Researcher: How does a small helical protein grip a surface where an exposed tryptophan and a leucine lie among acidic and basic side chains? The target is the endodeoxyribonuclease RusA, and the binder is a 66-residue minibinder.

Target sequence: MSVIDITLKGRPITKKNHGRITKNGDKRGYISSETYMNYEDACLWQLAGKKLHISGIVVVECKYYLPNKRSWPDLIGLLQATSDILAKAKVIDDDKWICSYGESCIAGIDKDNPRAEIRIMDRRNAVLEQLLK

Starting binder: QSEEERVEEIIKRAAKRFDLDPESLIYQFKKQLSKSPKRKKQILKSFAKFVRELSEEQEEELRKKQ

Computed backbone of the complex, before any changes:
């Protein structure tokens, strides 16, 4: 069984959470497409130099640590972003091969070190063969 | 020497310093730039931030060993 453990530093951000313009024209609660692209870029830099790869059907378990309670993201949005990032970085073959997210959750608040702690596990074993029979 | 060549040299230097694969970093830079050419400055800022964070981690590790 192959296992990869990854820490992606930075505030976890979803692709689709664009928010709204708030009072005084400020973007309080707003997460722009540019803000997500900056997060994605940062994640891709953190992954690009490490030559991490796990093939086939995988479990991707993500524990997210947010910096505060503002602009609280939905877990599904975070998982979608991380899955896409892992596929773009070629850490996994394609996000469609993720068969489970395990016990993924928003795990807490860490003002000084917002991050995603990710474990990727190979799952093309006898359990999956039984499901296909 | 083109600006792209200068950026690639900066990336190679950082990769060597932190024992990272320079070719995958250069590939990542080119891929990000081709997808969003208008964001060149932001892409380079994200790389600079990434390098700063690696440097800070390295310094923190040294302090813990002392």
């Amino acid at each position: 069984m192959s296992v990869i453990d990854i820490t992606l530093k930075g505030r976890p951000i979803t692709k689709k959470n664009h928010g709204r313009i708030t009072k005084n024209g400020d973007k309080r609660g707003y997460i722009s497409s540019e803000t997500y692209m900056n997060y994605e870029d940062a994640c891709l830099w953190q992954l690009a130099g490490k030559k991490l790869h796990i093939s086939g059907i995988v479990v991707v378990e993500c524990k997210y640590y947010l910096p505060n309670k503002r602009s609280w993201p939905d877990l599904i949005g975070l998982l979608q972003a991380t899955s896409d990032i892992l596929a773009k970085a070629k850490v996994i073959d394609d996000d469609k091969w993720i068969c489970s997210y395990g016990e993924s959750c928003i795990a807490g608040i860490d003002k000084d070190n917002p991050r995603a702690e990710i474990r990727i596990m190979d799952r093309r074993n006898a359990v999956l063969e039984q499901l296909l029979k | 020497q083109s600006e792209e060549e200068r950026v690639e040299e900066i990336i190679k230097r950082a990769a060597k310093r932190f024992d990272l694969d320079p070719e995958s970093l250069i590939y990542q830079f080119k891929k990000q730039l081709s997808k969003s050419p208008k964001r060149k400055k932001q892409i380079l800022k994200s790389f600079a931030k990434f390098v700063r964070e690696l440097s800070e981690e390295q310094e923190e590790e040294l302090r813990k060993k002392q």

Modeller: The binder's second and third helices meet a target helix carrying D41, L44, W45 and A48, while a binder loop lies against the target's G49. All structures and outcomes here are model predictions, plausible but not experimentally verified.

Researcher: Taking each substitution as a change to the binder, what does D21→Y do?

Modeller: D21, in that loop, packs against target G49 and K51 and shares a backbone hydrogen bond with G49. The modelled interaction gets weaker. Tyrosine keeps the bond and touches target K50 and K51, but removing a negative charge near these lysines may be costly.

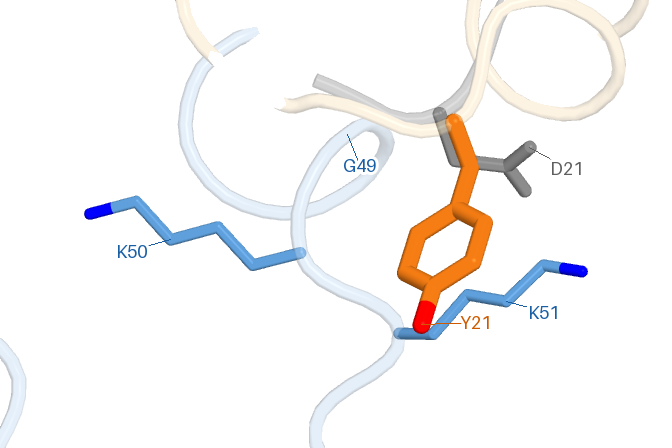
D21→Y near target G49, K50 and K51, with the old side chain gray, the new one orange and target residues blue. These views use one predicted model apiece and draw its polar contacts as dashes; the text follows the consensus of the predictions, so the two can differ.

Researcher: What about Q28→M, in the second helix?

Modeller: Q28 rests on target L44, W45 and A48. The predicted effect is positive, and this candidate becomes the current lead. Methionine packs against L44 and A48, a nonpolar patch that probably suits it better than an amide. The backbone of binder I43 also gains a hydrogen bond to target W45.

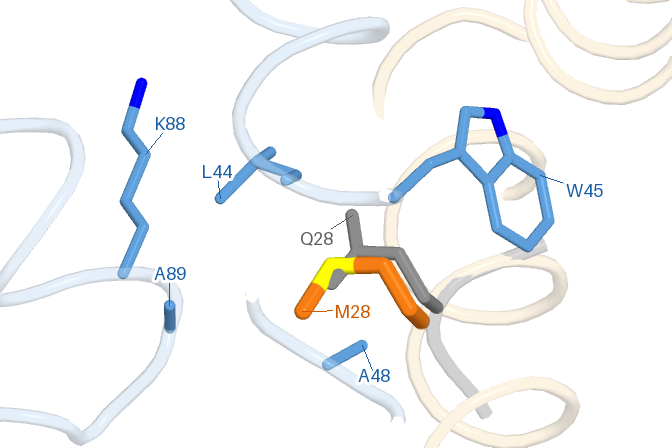
Q28→M beside target L44, W45 and A48.

Researcher: And D21→Y with M28 present?

Modeller: Here D21 bonds to the target's G49 backbone and touches K51. The substitution is predicted to be very damaging. Tyrosine reaches target H53 and K90, but the binder shifts, pulling its L25 off target W45 and its M28 off target A48. Gains at the rim apparently cannot repay losses at the centre.

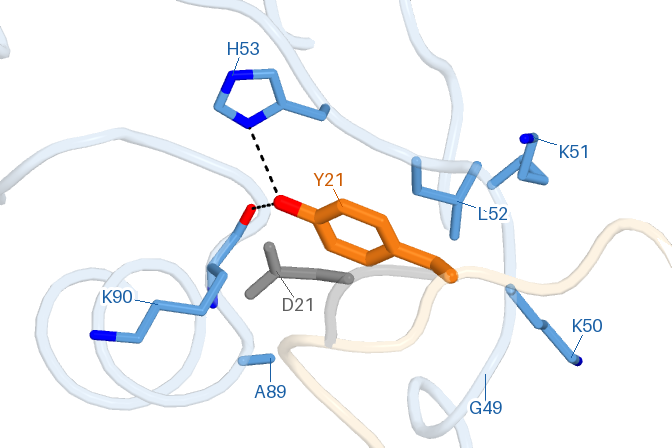
D21→Y near target G49, K51, H53 and K90, with the old binder laid onto the new pose.

Researcher: How does K35→E fare?

Modeller: K35, on the second helix, forms a salt bridge with target E40 but sits near the like-charged target K88. The swap is predicted to be tolerated, without gain, so the current lead stays. Glutamate only grazes K88; losing the bridge may cancel the relief from repulsion.

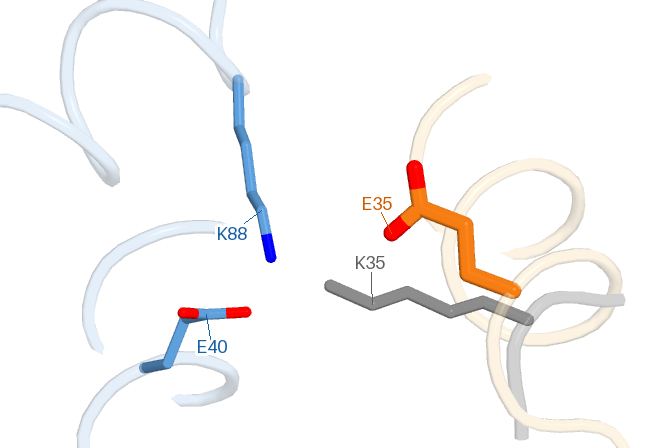
K35→E with target E40 and K88.

Researcher: Suppose L20→H/D21→M/Q32→M come together.

Modeller: L20 and D21 hold the loop against target G49, while Q32 hydrogen-bonds to target D41 and touches L44. The modelled interaction gets much weaker. M32 packs on target D41, L44 and W45, but both loop residues let go and the binder moves. Loop detachment is a plausible cause, though no substitution is isolated.

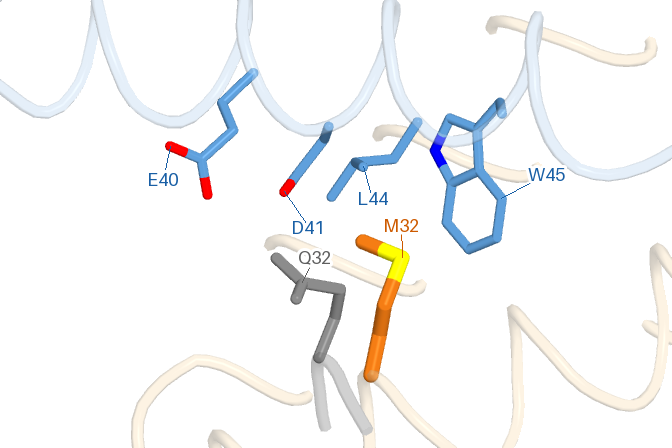
Q32→M with target E40, D41, L44 and W45.

Researcher: Does E9→A matter?

Modeller: The binder's E9, in the first helix, has no stable contact with the target. The predicted effect is neutral, and the substitution is not kept. Alanine makes no lasting contact either, which probably explains the indifference.

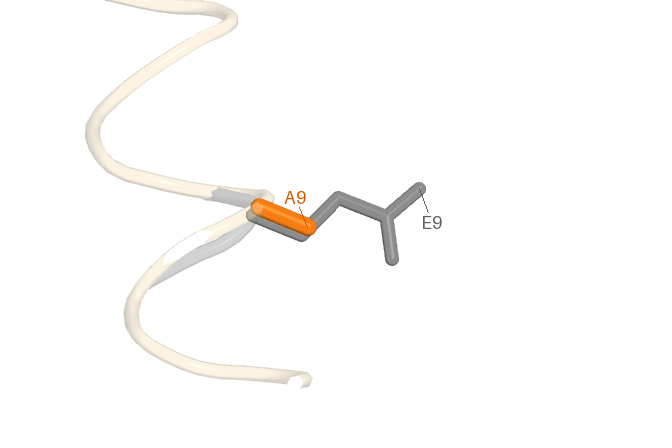
E9→A, with no target residue close enough to draw.

Researcher: What happens with L20→N?

Modeller: L20 lies against target G49. The predicted effect is strongly negative. The model finds no reliable placement for the binder. Glycine leaves its backbone exposed, and leucine may cover it better than a polar amide can.

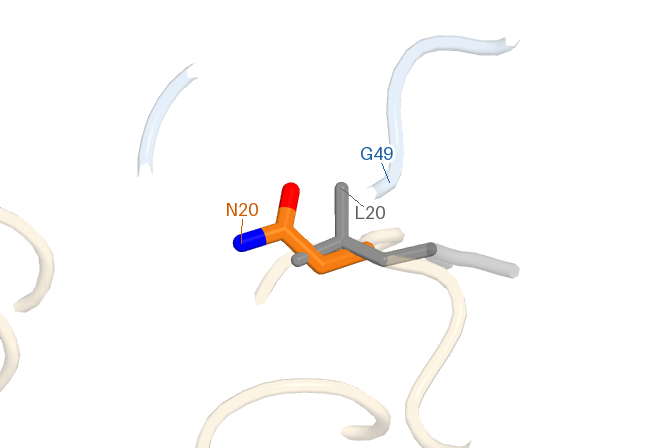
L20→N beside target G49.

Researcher: In the third helix, what about F47→M?

Modeller: F47 packs against target W45. Methionine there is predicted to be severely damaging. No convincing binding arrangement remains, perhaps because a flexible chain cannot replace a flat ring against the tryptophan.

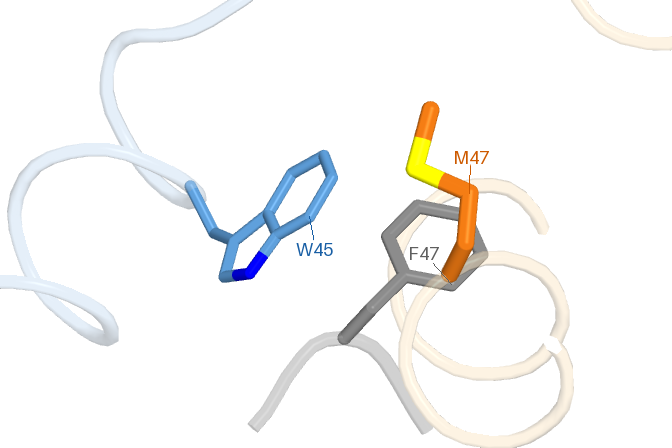
F47→M beside target W45.

Researcher: And F47→L?

Modeller: This replaces the same ring on target W45, and the modelled interaction gets weaker. Leucine still touches W45, but hydrogen bonds from binder Q42 to target E34 and from binder I43 to W45 disappear. Both replacements suggest that shape or aromatic character matters beyond hydrophobicity.

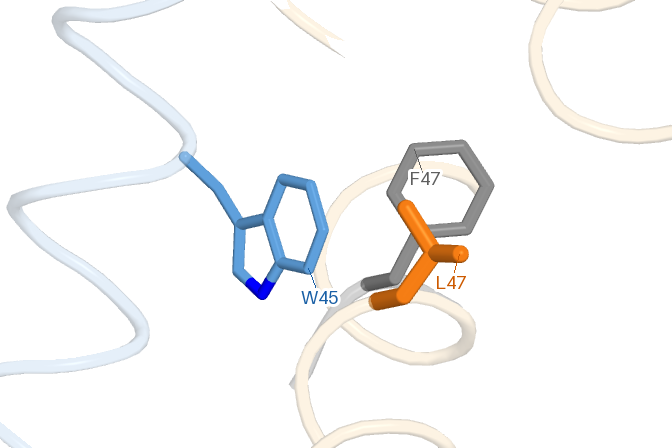
F47→L beside target W45.

Researcher: What does R39→F do?

Modeller: From a binder loop, R39 makes salt bridges with target E34 and D41, hydrogen-bonds to N38 and packs on M37. The modelled interaction becomes far weaker. The binder has no dependable position, likely because phenylalanine supplies neither charge nor hydrogen bonds to this acidic patch.

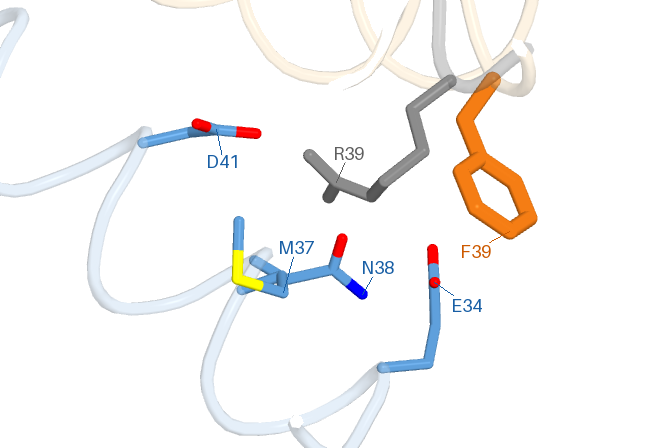
R39→F near target E34, M37, N38 and D41, with the variant laid onto the earlier pose.

Researcher: How about Q32→R?

Modeller: Q32, on the second helix, hydrogen-bonds to target D41 and touches L44. Arginine is predicted to be advantageous and joins M28 in the current lead. It keeps the L44 contact and forms salt bridges with target E40 and D41, which seem to outweigh the nearby positive charge of target K88.

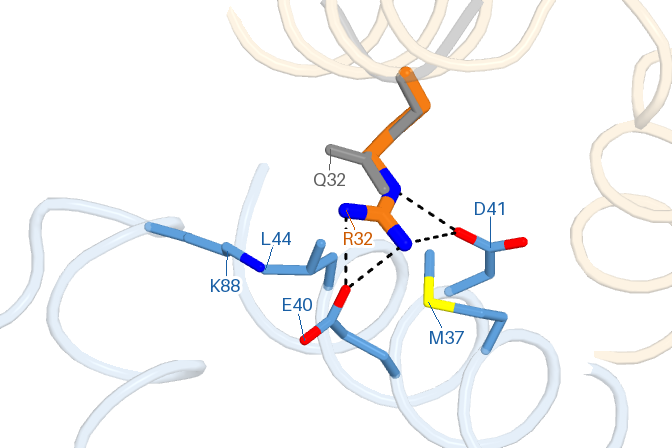
Q32→R with target E40, D41, L44 and K88.

Researcher: What comes of D21→Y/Y27→E/K35→E?

Modeller: D21 sits on target G49 and K51, whereas Y27 and K35 have no persistent contact in the current lead. The predicted effect is about neutral, so nothing carries forward. Y21 keeps the backbone bond, E27 pairs with target K90, and E35 finds no partner. The new salt bridge might offset a cost of tyrosine, but the effects cannot be separated.

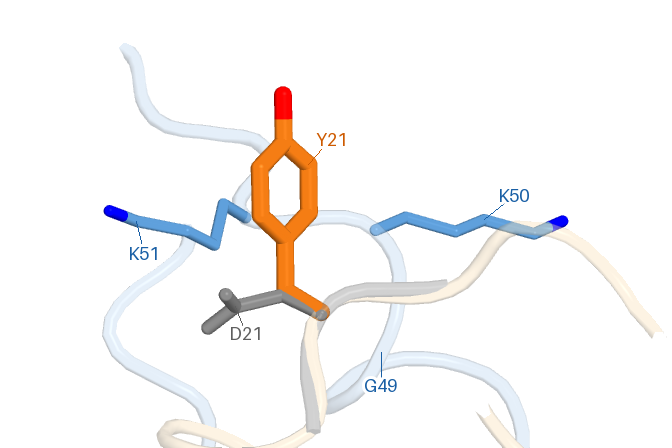
D21→Y with target G49, K50 and K51.

Researcher: And D21→T/S24→A/R39→K?

Modeller: D21 holds target G49 and K51, S24 brushes that region, and R39 bridges target E34 and D41. Together they are predicted to be very damaging. The model cannot place the binder with confidence. Lysine may not reproduce arginine's hydrogen bonds despite keeping its charge, though the other substitutions could also be responsible.

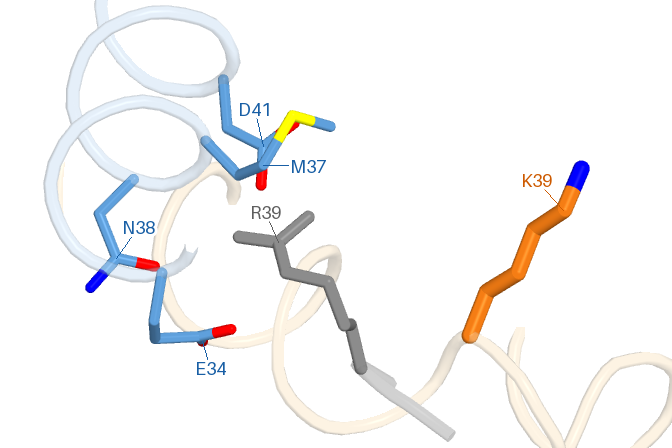
R39→K near target E34, M37, N38 and D41, with the variant laid onto the earlier pose.

Researcher: What about R32→H/F47→Q/F50→L?

Modeller: R32 pairs with target E40 and D41, and both phenylalanines pack on target W45, with F50 also touching Q46. The predicted effect is heavily negative. No trustworthy complex emerges. Losing charge pairing and aromatic packing together could explain it, with each share unknown.

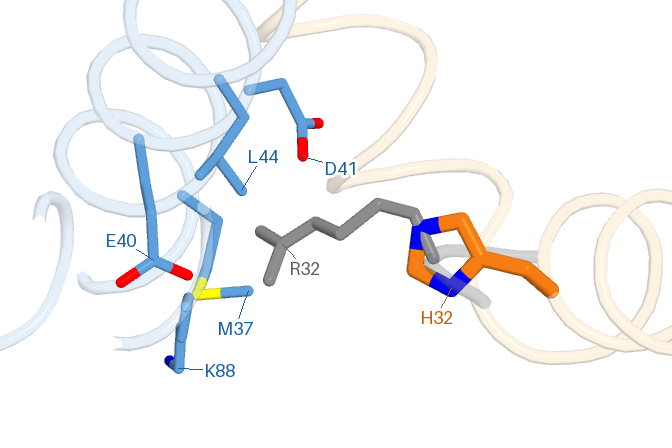
R32→H near target E40, D41 and L44, with the variant laid onto the earlier pose.

Researcher: What does S24→G do alone?

Modeller: S24, in the second helix, only skims target A48, G49 and K51. Glycine is predicted to be tolerated, and the current lead stands. It just brushes A48, while binder Y27 gains contact with target K90 and binder F29 leaves target W45. The serine side chain seems to contribute little.

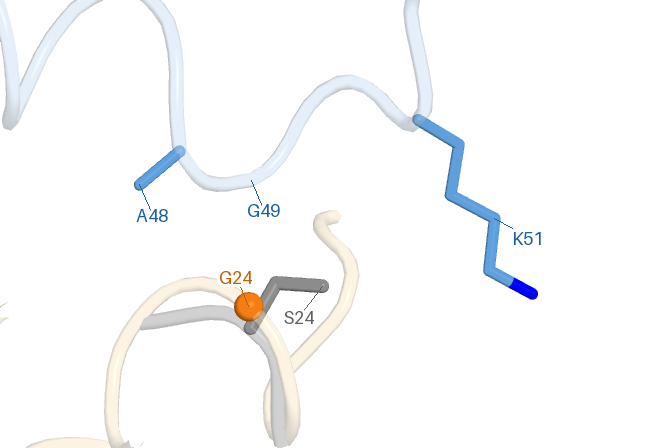
S24→G near target A48, G49 and K51.

Researcher: How does D21→F/M28→A/E57→L fare?

Modeller: D21 contacts target G49 and K51, M28 covers target L44 and A48, and E57 forms a salt bridge with target K9. The modelled interaction weakens sharply. The binder's placement becomes uncertain. Reduced nonpolar packing and the loss of acids near lysines may all contribute.

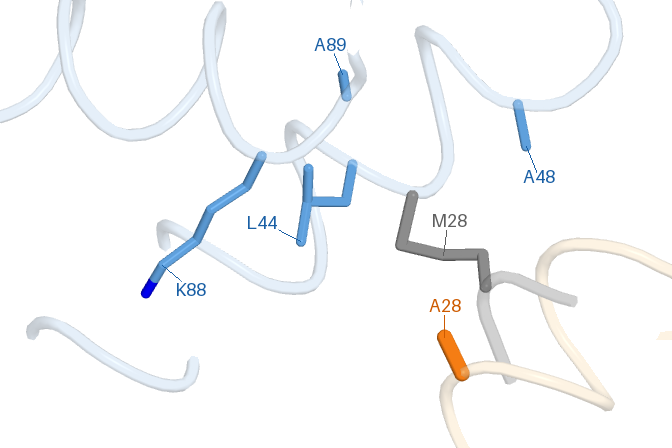
M28→A near target L44 and A48.

Researcher: And S24→G/K31→M/K35→E?

Modeller: S24 skims the target around A48, and neither lysine holds a steady contact. The modelled interaction gets stronger, making this candidate the current lead. G24 still brushes A48, while M31 packs on target K88 and E35 forms a salt bridge with it. Replacing positive charges near K88 with complementary partners plausibly helps. S24→G was neutral alone, as was K35→E in an earlier lead, but K31→M is never isolated, so credit belongs to the combination.

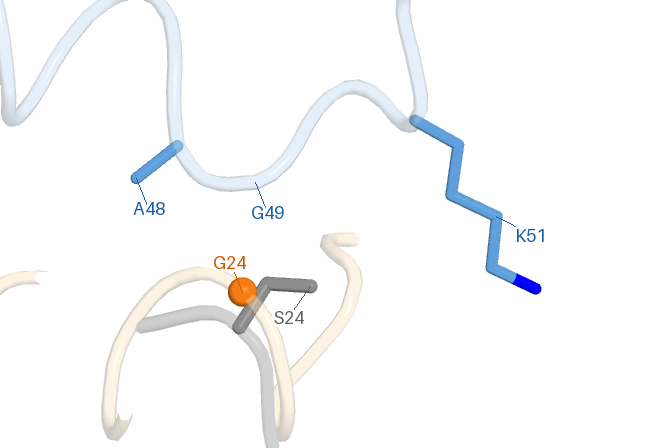
S24→G with target A48, G49 and K51.

Researcher: What happens with R32→K/F47→L/F50→I?

Modeller: R32 bridges target E40 and D41, and the phenylalanines rest on target W45. This set is predicted to be highly damaging. K32 retains only D41, L47 and I50 still touch W45, and binder E35 loses its bridge to target K88. Keeping charge and hydrophobicity seems insufficient when shapes change, although individual effects remain unresolved.

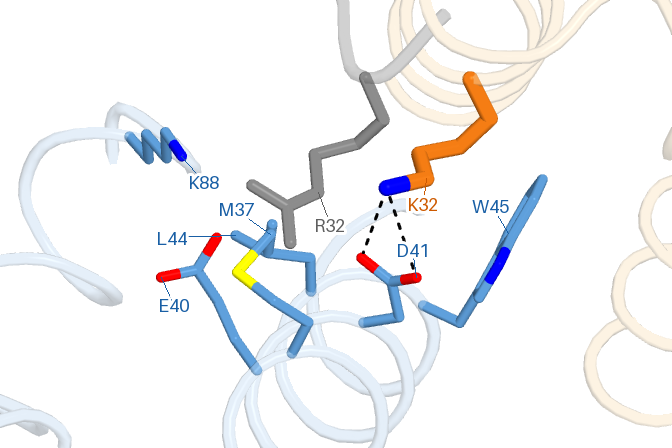
R32→K with target E40, D41, L44 and K88.

Researcher: Which design is best overall?

Modeller: The one carrying S24→G/Q28→M/K31→M/Q32→R/K35→E. Its predicted interaction is far stronger than the starting binder's, and the model is confident in the interface.

Final binder: QSEEERVEEIIKRAAKRFDLDPEGLIYMFKMRLSESPKRKKQILKSFAKFVRELSEEQEEELRKKQ

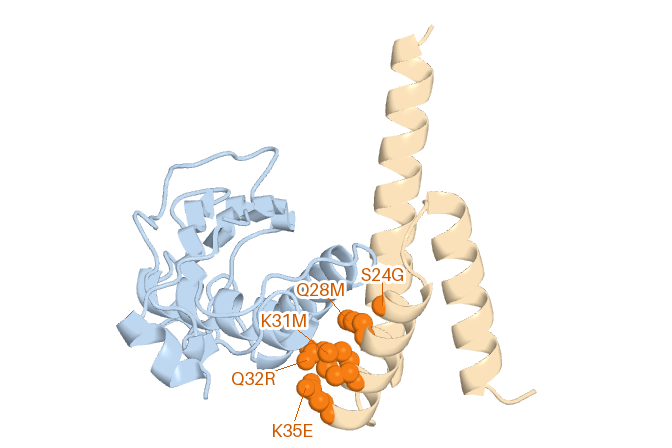
The final complex, with the target pale blue, the binder pale orange and side chains that differ from the start as orange spheres.

Researcher: So what does this target want from a binder?

Modeller: The predictions favor a nonpolar centre with matched charges around it. Binder L25, M28, F47 and F50 cover the target's L44, W45 and A48 patch, with the clearest support for methionine at 28 and phenylalanine at 47. Arginines at binder positions 32 and 39 suit the target's acidic E34, E40 and D41. Binder L20 and D21 hold the loop against target G49. With less direct evidence, binder M31 and E35 suit target K88, and binder E57 complements target K9.

The predictions argue against asparagine at binder position 20, tyrosine alone at 21, aliphatic replacements at 47 and phenylalanine at 39. Lysine appears in place of either arginine only in combinations that fare poorly, so it is a doubtful substitute. Extra contacts at the rim are not favored when they disturb the central packing.